# Predicted binding of antibody Fv variants to a bacterial toxin 47 domain-containing protein

The target is a bacterial toxin 47 domain-containing protein from Gammaproteobacteria, and the sequence shown may be one domain of it.

Target: MYLSENSNSKIDGVINETLSGKKNFTSSTTLTSDEALAAGLKFLGAGYKEIGKPGSGVYHSADGTKEFRIDSGSIGGAHAPGVPHVHFGVKNPETGKYISNNHVPYED

Starting VH and VL, numbered sequentially along each chain: VH: EVKLEESGGGLVQPGGSMKLSCVASGFNFQYYFFNWVRQSPEKGLEWVAEIANSLYADGTHYAESVKGRFTISRDDSKSSVYLQMNNLRPEDTGIYYCTRSFFHILIYWGQGTLVTVSA VL: DIVLTQSPASLAVSLGQRATISCRASESLSYGGSSSLNWFQQKPGQPPKLLIYSASNLHSGVPARFSGSGSGTDFSLNIHPMEEDDIAMYFCQQNYDFPMTFGGGTKLEIK

This is the structural model for those sequences.
Amino acid sequence: MYLSENSNSKIDGVINETLSGKKNFTSSTTLTSDEALAAGLKFLGAGYKEIGKPGSGVYHSADGTKEFRIDSGSIGGAHAPGVPHVHFGVKNPETGKYISNNHVPYED
Amino acid sequence: EVKLEESGGGLVQPGGSMKLSCVASGFNFQYYFFNWVRQSPEKGLEWVAEIANSLYADGTHYAESVKGRFTISRDDSKSSVYLQMNNLRPEDTGIYYCTRSFFHILIYWGQGTLVTVSA
Amino acid sequence: DIVLTQSPASLAVSLGQRATISCRASESLSYGGSSSLNWFQQKPGQPPKLLIYSASNLHSGVPARFSGSGSGTDFSLNIHPMEEDDIAMYFCQQNYDFPMTFGGGTKLEIK
């Protein structure tokens, strides 16, 4: 599978900082679109599914504890205005509340 | 650079079969969803089918007009998407585009391959 | 299926003036304060090219004279100032629900 060693290091770093548990923060790592998608897929794992309508941009792991999303307004939206970004989240499965919600900028 | 190249179109009689191919390059193929979209003067642009990556819970979706007749598939080892079309009808005539989608936004399109279904 | 109705079917605009193309959806395309409506440009012999996604977001590399607006069921694409390079067909498209659907297109010409 083709990704550079530098790309894989950035992806793992984003995943690890998300898993460290910190409600609402912005990553200091900027990903490319390909890296963001690869990171999202690695984070979500097999059996992931889009929640709600097609085009919601909200994806959950099979057990519902991990979330990867891009809002319609993420590019230039309220979170990190003027910067496109994706979100990596860890949820408490019993309360539905975020343990961690990481805002990760991306650019190409 | 991202490239999508369709092939396999041509002339076919009603009731016949045809298989379209789309070869992709310039990106990590296995991560993306792919679509077929067709275009004709009579019907305009018409979404046909979508195939997800191998990790996704649901693999494929089809337009009602092609369900049971068309099958979308992919071979990640060949960076290729396919559309098997059976029991073709004149209204299936059109230019068929392969698209790579990012969160269901159709950013990259191939140049298309013409399918003509005529007696 | 969600029907997208574009108007007008054909539009002629003088160089430097404003072109406005409308798209109306048969049901709301809104969720979470944003709308799943995209705009494409198509020139003869070419595939469609993305201009605007999610109603108002300009795709990378698209000139700033293109803009999108609207929400719910009513959307517009604006081109100002009109240039010769903008002669093309324009389509709206929704990715709110399956099947994804397209508008019938608007032919834009120089007056």
């Amino acid at each position: 599978m083709y990704l550079s060693e530098n790309s894989n290091s950035k992806i793992d770093g984003v995943i690890n900082e998300t898993l460290s548990g910190k409600k609402n923060f912005t990553s200091s790592t900027t990903l490319t679109s390909d890296e963001a998608l690869a990171a999202g897929l690695k984070f979500l794992g097999a059996g992931y599914k889009e929640i709600g309508k097609p085009g919601s941009g909200v994806y959950h792991s099979a057990d519902g504890t991990k979330e990867f999303r891009i809002d319609s307004g993420s590019i230039g939206g309220a979170h990190a205005p003027g910067v496109p970004h994706v979100h990596f989240g860890v949820k408490n499965p019993e309360t539905g509340k975020y343990i961690s919600n990481n805002h990760v900028p991306y650019e190409d | 650079e991202v490239k999508l190249e369709e092939s396999g179109g041509g002339l076919v009689q009603p009731g016949g079969s045809m298989k379209l191919s789309c070869v992709a390059s310039g990106f990590n193929f296995q991560y993306y969803f792919f679509n077929w979209v067709r275009q004709s003067p009579e019907k305009g642009l018409e979404w046909v089918a979508e195939i997800a990556n191998s990790l996704y819970a649901d693999g494929t979706h089809y337009a009602e007009s092609v369900k049971g007749r068309f099958t979308i598939s992919r071979d990640d080892s060949k960076s290729s998407v396919y559309l098997q079309m059976n029991n073709l009808r004149p209204e299936d005539t059109g230019i068929y585009y392969c698209t790579r989608s990012f969160f269901h936004i159709l950013i990259y399109w191939g140049q298309g391959t013409l399918v003509t279904v005529s007696a | 299926d969600i029907v997208l109705t574009q108007s007008p079917a054909s539009l002629a605009v003088s160089l430097g003036q404003r072109a406005t193309i409308s798209c109306r959806a048969s049901e709301s395309l809104s969720y979470g304060g944003s709308s799943s409506l995209n705009w494409f440009q198509q020139k003869p012999g070419q595939p469609p090219k993305l201009l605007i996604y999610s109603a108002s977001n300009l795709h990378s590399g698209v000139p700033a004279r293109f803009s999108g607006s609207g929400s719910g069921t009513d959307f517009s694409l604006n081109i100002h100032p009109m240039e010769e390079d903008d002669i093309a067909m324009y389509f709206c498209q929704q990715n709110y629900d399956f099947p994804m659907t397209f508008g019938g297109g608007t032919k834009l010409e120089i007056k």

Every statement about binding here is read from computed structures, and nothing has been measured.

## VH D58N

The first template is the starting design. Its VH D58, in CDR-H2, forms a salt bridge with target K49. The mutation swaps the acid for its neutral amide, nearly the same in size. The variant is predicted to bind much more weakly, and the template stands. The model no longer places N58 confidently against the target, so there are no new contacts to read. The likely reason is charge: asparagine cannot pair ionically with a lysine.

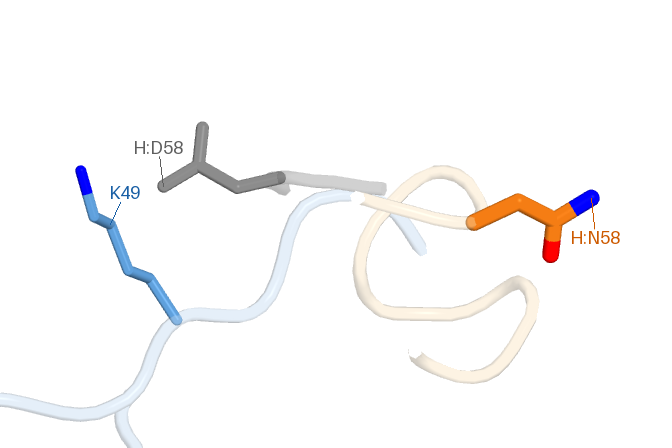
Close-up of VH D58N laid onto the earlier design's pose, with the old side chain gray, the new one orange and target residue K49 blue. Each close-up shows one of several predicted models, with close polar atoms joined by dashes; the text follows the consensus of the predictions, so the two can differ.

## VH F33Y with VL Y31T, S34I and N95Q

This round changes four residues at once. VH F33 (CDR-H1) makes only slight contact with target Y48, and VL N95 (CDR-L3) is similarly marginal against P54 and G55. In CDR-L1, VL Y31 rests against S56 and VL S34 against S72. The combination brings a large predicted loss, and none of it is kept. No reliable placement emerges for any of the four new side chains. One possible contributor is S34I, which sets a greasy side chain beside a polar serine, but the round cannot separate the four.

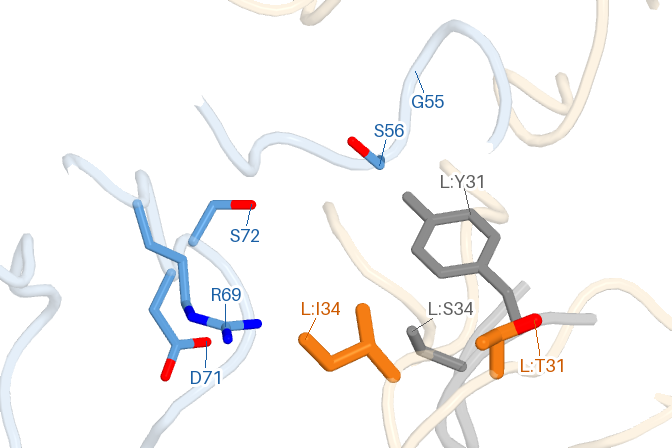
Close-up of VL Y31T and S34I with target residues G55, S56, R69, D71 and S72.

## VH Y32P

VH Y32, in CDR-H1, hydrogen-bonds to target D34 and lies against L37. Proline replaces it here. Predicted binding is reduced, plainly though not drastically, and the template is retained. P32 still touches L37, and VH N28 picks up a contact with M1, but the hydrogen bond to D34 is gone. Proline's side chain has no polar group to replace the tyrosine hydroxyl, which probably accounts for some of the loss.

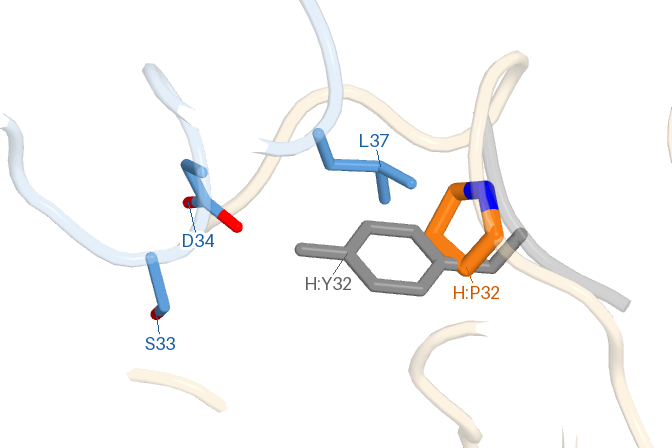
Close-up of VH Y32P with target residues S33, D34 and L37.

## VL Y96V

VL Y96 sits in CDR-L3, where its ring lies along target K53. Valine is much smaller and has no hydroxyl. Predicted binding is unchanged, so the mutation is not carried forward. V96 keeps the contact with K53, while VH N28, in the other chain, loses its hydrogen bond to the backbone of Y2. It seems that a modest hydrophobic side chain can stand in for the aromatic ring here.

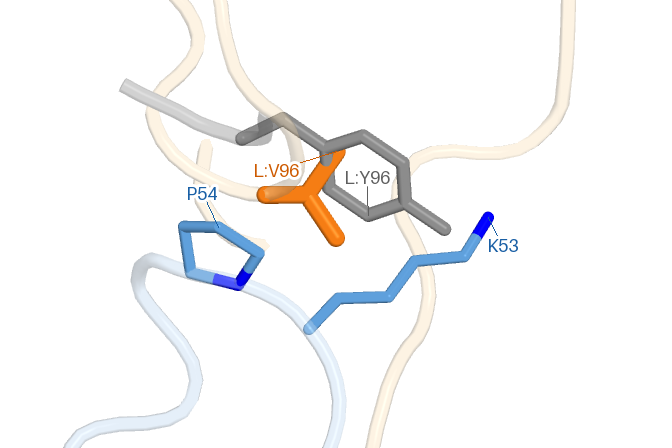
Close-up of VL Y96V with target residues K53 and P54.

## VH L55I

VH L55, in CDR-H2, touches target L41, A46 and Y48, and its backbone hydrogen-bonds with the backbones of G47 and Y48. Isoleucine has the same atoms in a different arrangement, branching closer to the backbone. The mutation is predicted to weaken binding severely, and the template stays as it was. The variant has no dependable pose. Greasiness and size barely change, so they cannot explain the result; the shape of the side chain may matter, but the contacts do not show how.

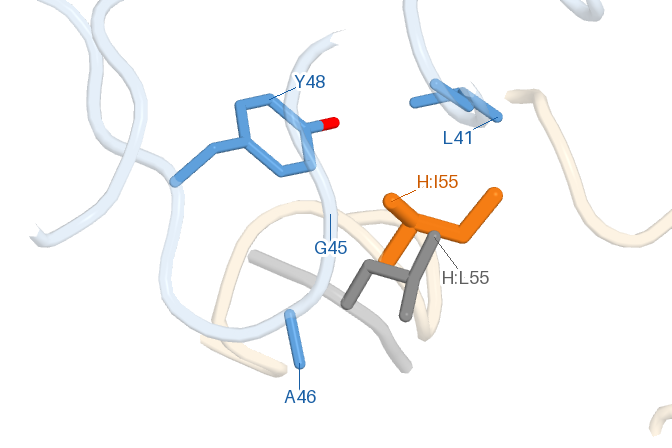
Close-up of VH L55I laid onto the earlier design's pose, with target residues L41, G45, A46 and Y48.

## VH Y56R

VH Y56 (CDR-H2) touches target Y48, K49, E50 and Y59, and its side chain hydrogen-bonds to the backbone of E50. Arginine brings a positive charge in place of the ring. There is no real change in predicted binding, and tyrosine remains in the template. R56 forms a salt bridge with E50 and still touches Y48, but its contacts with K49 and Y59 disappear, as does the neighboring A57 backbone hydrogen bond with Y48. Elsewhere, VH F102 gains S33, VH H104 gains a contact with E50, and VL Y96 gains a backbone hydrogen bond with G55. The new charge pairing may roughly offset what the ring gave.

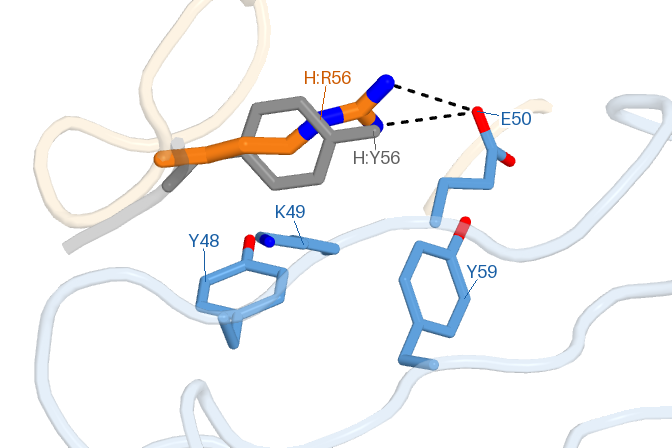
Close-up of VH Y56R with target residues Y48, K49, E50 and Y59.

## VH N53W and L55V with VL S34T and D97L

Four positions change together. In CDR-H2, VH N53 hydrogen-bonds to target Y48, next to the L55 contacts already described. VL S34 touches S72, and VL D97, in CDR-L3, forms a salt bridge with K53. The set is predicted to bind far more weakly, and the template is unaltered. None of the new residues can be placed with confidence. D97L removes a negative charge that faces a lysine, which is a plausible part of the loss, though the other three mutations are equally open to blame.

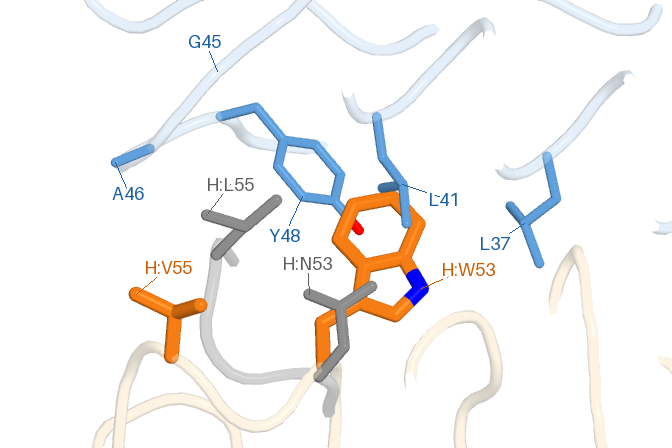
Close-up of VH N53W and L55V laid onto the earlier design's pose, with target residues L37, L41, G45, A46 and Y48.

## VH Y31V, L55H and Y56N with VL S36D

VH Y31, in CDR-H1, lies in a hydrophobic patch made by target L3, L37, A38 and L41. L55 and Y56 hold their CDR-H2 contacts around Y48, and VL S36 (CDR-L1) only grazes G55. With all four replaced, the predicted loss is large, and the template goes on without them. The model offers no trustworthy contacts for the variant. Y31V shrinks a large aromatic side chain to a small one over that patch, which may contribute, but no single mutation can be held responsible.

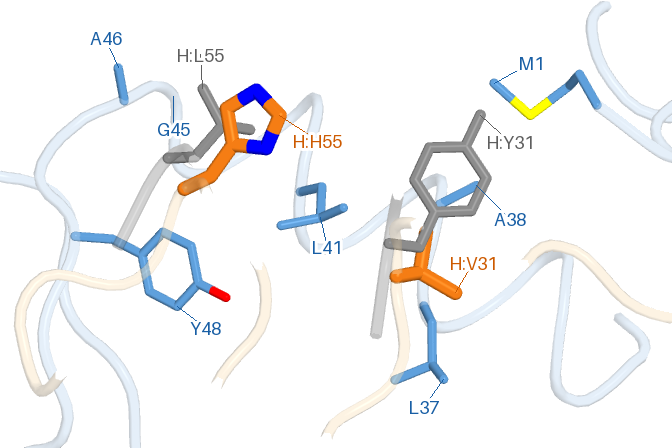
Close-up of VH L55H and Y31V with target residues M1, L37, A38, L41, G45, A46 and Y48.

## VH Y32R, L55P and F103E with VL F98M

VH F103, in CDR-H3, is buried against target Y59, F68 and I70. VL F98 (CDR-L3) covers P54, while VH Y32 and L55 make the contacts given above. Together the four mutations sharply reduce predicted binding, and all are discarded. Again the interface is not modelled confidently. F103E would put a negative charge among hydrophobic target side chains, a likely penalty, but its share cannot be separated from the rest.

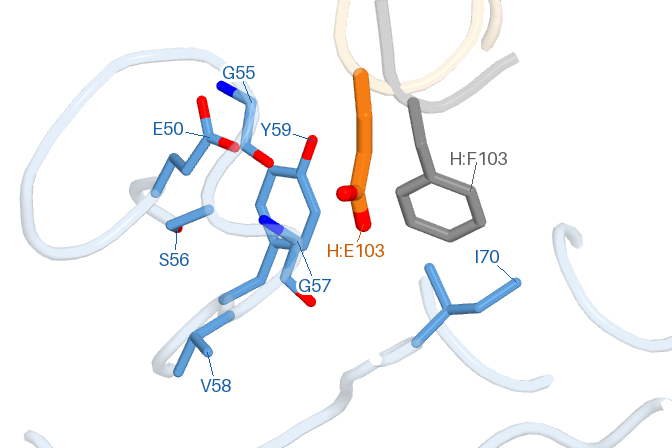
Close-up of VH F103E laid onto the earlier design's pose, with target residues E50, G55, S56, G57, V58, Y59 and I70.

## VH Y32I

Position 32 of VH is now tested alone with isoleucine, which could still offer a greasy surface to target L37 but cannot hydrogen-bond to D34. A large predicted loss follows, and Y32 stays in the template. I32 has no settled position against the target. As with proline, the missing polar group is a probable factor; why isoleucine fares worse than proline is not clear from the contacts.

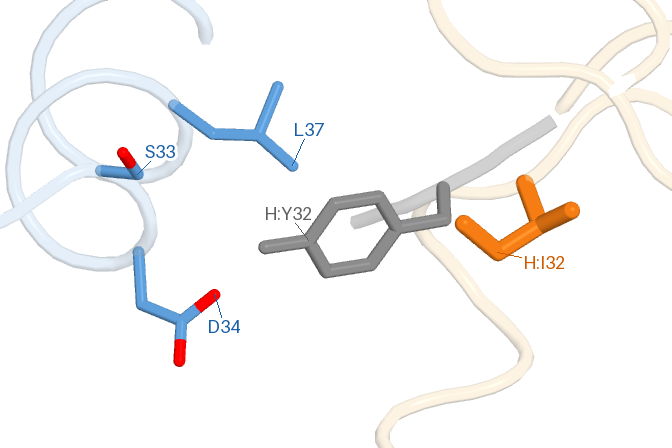
Close-up of VH Y32I with target residues S33, D34 and L37.

## VL N95F

VL N95, in CDR-L3, has only marginal contact with target P54 and G55. Phenylalanine is larger, aromatic and nonpolar. This variant is predicted to bind more tightly than the template and replaces it. F95 now sits firmly against G55. In VH, N28 gains M1, L55 gains G45 and I105 gains I75, while Y56 loses its contact with E50. A bulkier nonpolar side chain probably covers this loop better than asparagine does.

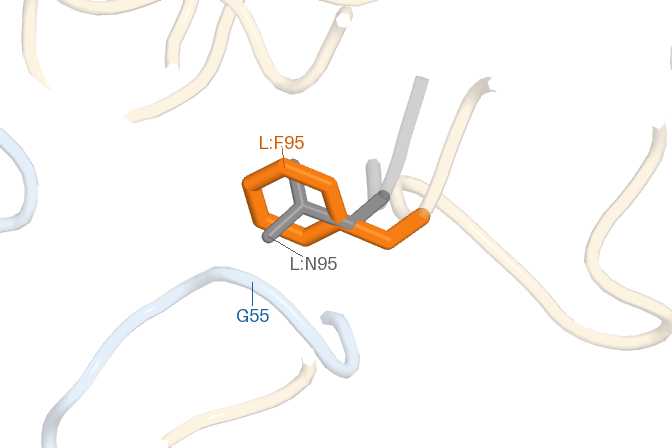
Close-up of VL N95F with target residue G55.

## VL Y96K

In the new template, VL Y96 still lies against target K53. Lysine exchanges the ring for a flexible, positively charged chain. Predicted binding is reduced, and Y96 is kept. K96 has only weak contact with K53 and P54. Other VL residues gain some: Y31 hydrogen-bonds to the backbone of K53, and Y53 trades a contact with G76 for a contact and a hydrogen bond at G73. Repulsion between two lysines is the likely cost, in keeping with valine having been tolerated here.

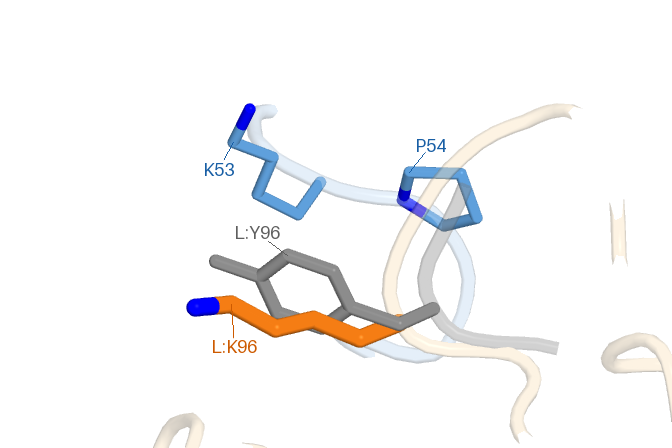
Close-up of VL Y96K with target residues K53 and P54.

## VH F29I, Y31K and D58F with VL Y96K

VH F29 (CDR-H1) has no steady contact with the target. Y31 covers the L3, L37, A38 and L41 patch, D58 pairs with K49, and VL Y96 meets K53. Changing all four gives a large predicted loss, so the template is unchanged. No confident interface remains to inspect. Y31K places a charge over a hydrophobic patch and D58F removes a favorable one, so either could contribute, and the round does not tell them apart.

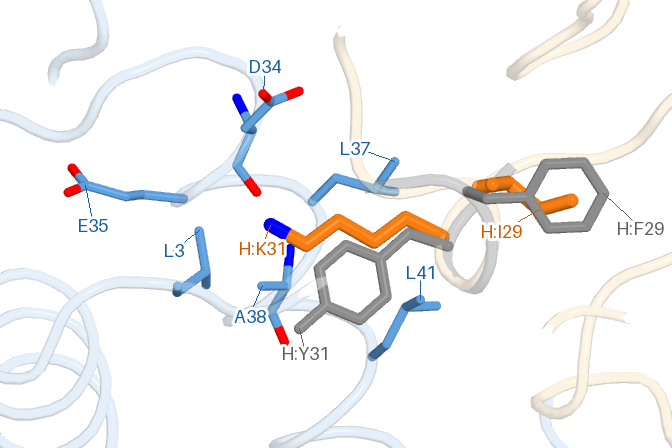
Close-up of VH Y31K and F29I laid onto the earlier design's pose, with target residues L3, D34, E35, L37, A38 and L41.

## VH Y56A

In the current template, VH Y56 touches target Y48, K49 and Y59 and hydrogen-bonds to the backbone of E50. Alanine removes nearly all of that side chain. The result is a predicted gain, and A56 joins the template. Only the contact with Y48 survives at this position. VH N53 gains L41, and VL Y96 gains a backbone hydrogen bond with G55, but VH N28 loses M1, and L55 loses L41 and a backbone hydrogen bond with Y48. The contact changes do not explain the improvement; they suggest only that the large ring is dispensable.

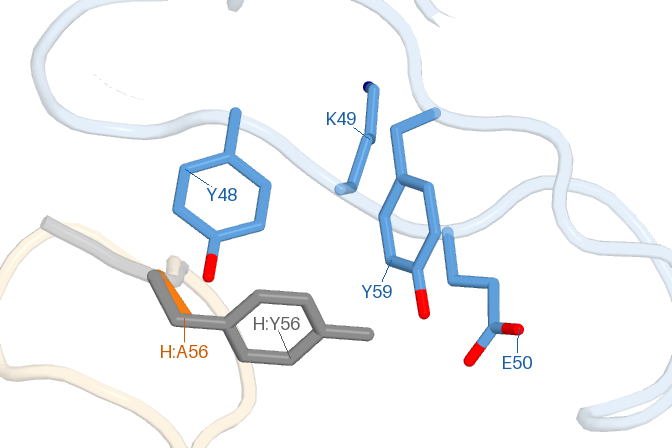
Close-up of VH Y56A with target residues Y48, K49, E50 and Y59.

## VL S34N

VL S34, in CDR-L1, lightly touches target D71, S72 and G73. Asparagine is longer and still polar. Predicted binding is unchanged, and serine remains in the template. N34 does make more of the site, touching D71 and hydrogen-bonding to the backbones of S72 and G73. VH L55 regains L41, but VH N28 loses its hydrogen bond to the backbone of M1. Asparagine's polar reach suits this loop, though the extra bonds bring no predicted benefit by themselves.

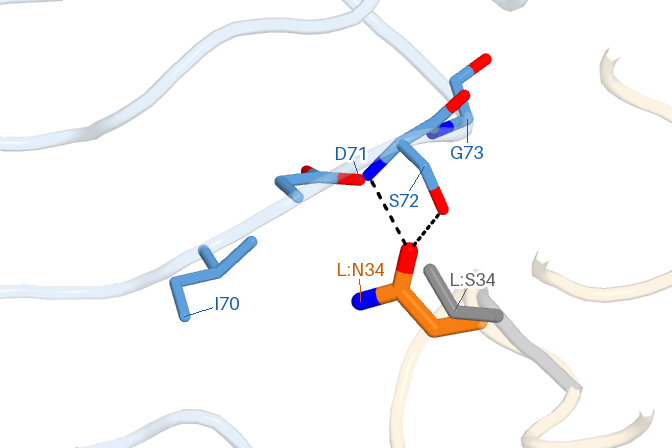
Close-up of VL S34N with target residues I70, D71, S72 and G73.

## VH Y32F and F103I with VL S36Y and S60G

VH Y32 holds its hydrogen bond to target D34, and VH F103 now reaches L37 as well as Y59, F68 and I70. VL S36 grazes G55, and VL S60, in CDR-L2, touches D108 and hydrogen-bonds to it through its backbone. The four mutations together are predicted to weaken binding greatly, and the template holds. The model gives no firm placement for them. Y32F deletes just the hydroxyl, so losing that polar contact may matter, but three other changes accompany it.

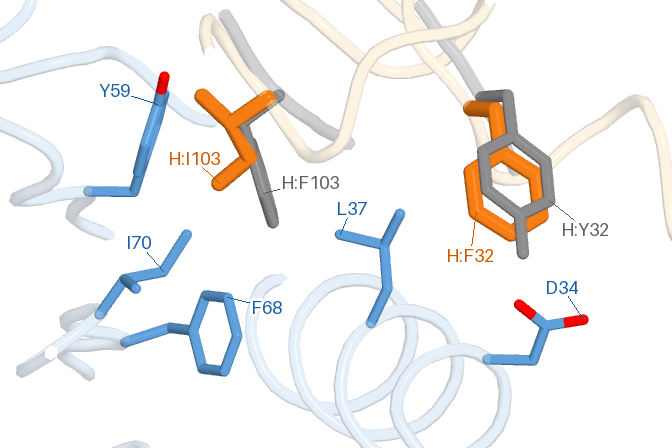
Close-up of VH F103I and Y32F with target residues D34, L37, Y59, F68 and I70.

## VL M100F

VL M100 lies at the end of CDR-L3 and has no steady contact with the target. Phenylalanine is bulkier and aromatic. The variant is predicted to bind about as well as the template, which is therefore left alone. F100 reaches P54, and VH L55 regains L41. One more hydrophobic contact at P54 apparently adds little, perhaps because VL F98 already covers that proline.

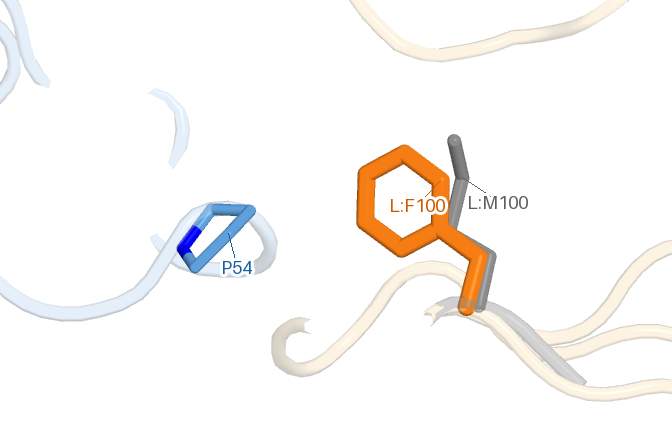
Close-up of VL M100F with target residue P54.

## VH L55N and A57I with VL S34N and F98Y

In the template, VH L55 touches target G45, A46 and Y48, with a backbone hydrogen bond to G47. VH A57 touches G47 and shares a backbone hydrogen bond with Y48. VL S34 lightly meets D71, S72 and G73, and VL F98 covers P54. With all four changed, predicted binding is improved, and the set enters the template. N55 loses G45 but keeps its other contacts, I57 and Y98 keep theirs, and N34 hydrogen-bonds to S72 and to the backbones of S72 and G73. VH G26 gains backbone hydrogen bonds with M1 and Y2, while N28 shifts its own to the backbone of L3. S34N alone left the prediction unchanged on this same template, so the gain probably needs at least one of the other mutations; which one is unresolved.

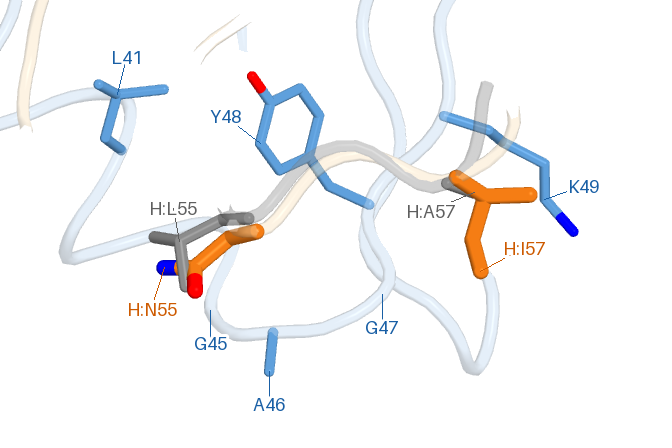
Close-up of VH L55N and A57I with target residues L41, G45, A46, G47, Y48 and K49.

## The final design

The last template is the best design overall. It carries L55N, Y56A and A57I in VH and S34N, N95F and F98Y in VL, and is predicted to bind much more tightly than the starting design.

Final VH and VL: VH: EVKLEESGGGLVQPGGSMKLSCVASGFNFQYYFFNWVRQSPEKGLEWVAEIANSNAIDGTHYAESVKGRFTISRDDSKSSVYLQMNNLRPEDTGIYYCTRSFFHILIYWGQGTLVTVSA VL: DIVLTQSPASLAVSLGQRATISCRASESLSYGGNSSLNWFQQKPGQPPKLLIYSASNLHSGVPARFSGSGSGTDFSLNIHPMEEDDIAMYFCQQFYDYPMTFGGGTKLEIK

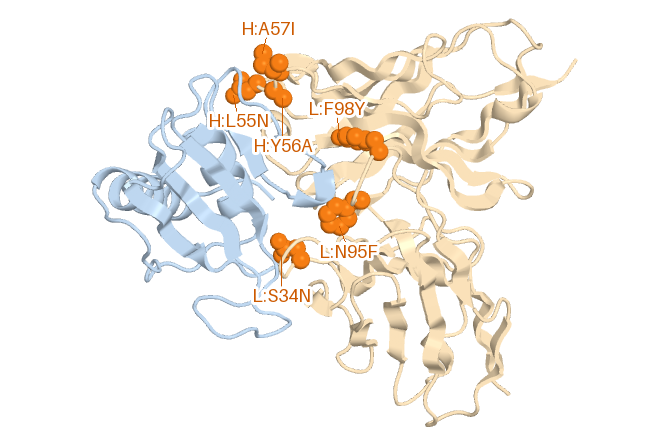
The whole final complex, with the target pale blue, the binder pale orange and the side chains that differ from the start shown as orange spheres.

## What this target wants from a binder

The predictions favor a VH that keeps Y32, which combines a hydrogen bond to target D34 with contact at L37. Every replacement tried there fares worse, and proline and isoleucine do so alone. They also favor an acid at VH 58 to pair with K49, since neutral asparagine is costly by itself.

Large aromatic side chains at VH 31 and 103 suit the hydrophobic surfaces around L37 and L41 and around Y59, F68 and I70. Their replacements appear only in losing combinations, so this lesson is less certain.

In CDR-H2, position 56 does not need its tyrosine: arginine is neutral and alanine favorable, although asparagine appears in a losing set. Position 55 is harder to read. Isoleucine alone is very damaging, yet asparagine is accepted within a winning set, so greasiness is not the simple rule.

In VL, a large aromatic at 95 is favored beside G55. Position 96 accepts tyrosine or valine next to K53 but not a second lysine, and D97 offers that lysine a matching charge, though its loss is tested only in company. Asparagine at 34 is a safe polar choice near S72 and G73, while an aromatic at 98 suits P54, with tyrosine and phenylalanine both workable.

The changes to avoid, on these predictions, are positive charge near K53, loss of the acid facing K49 and loss of the tyrosine facing D34.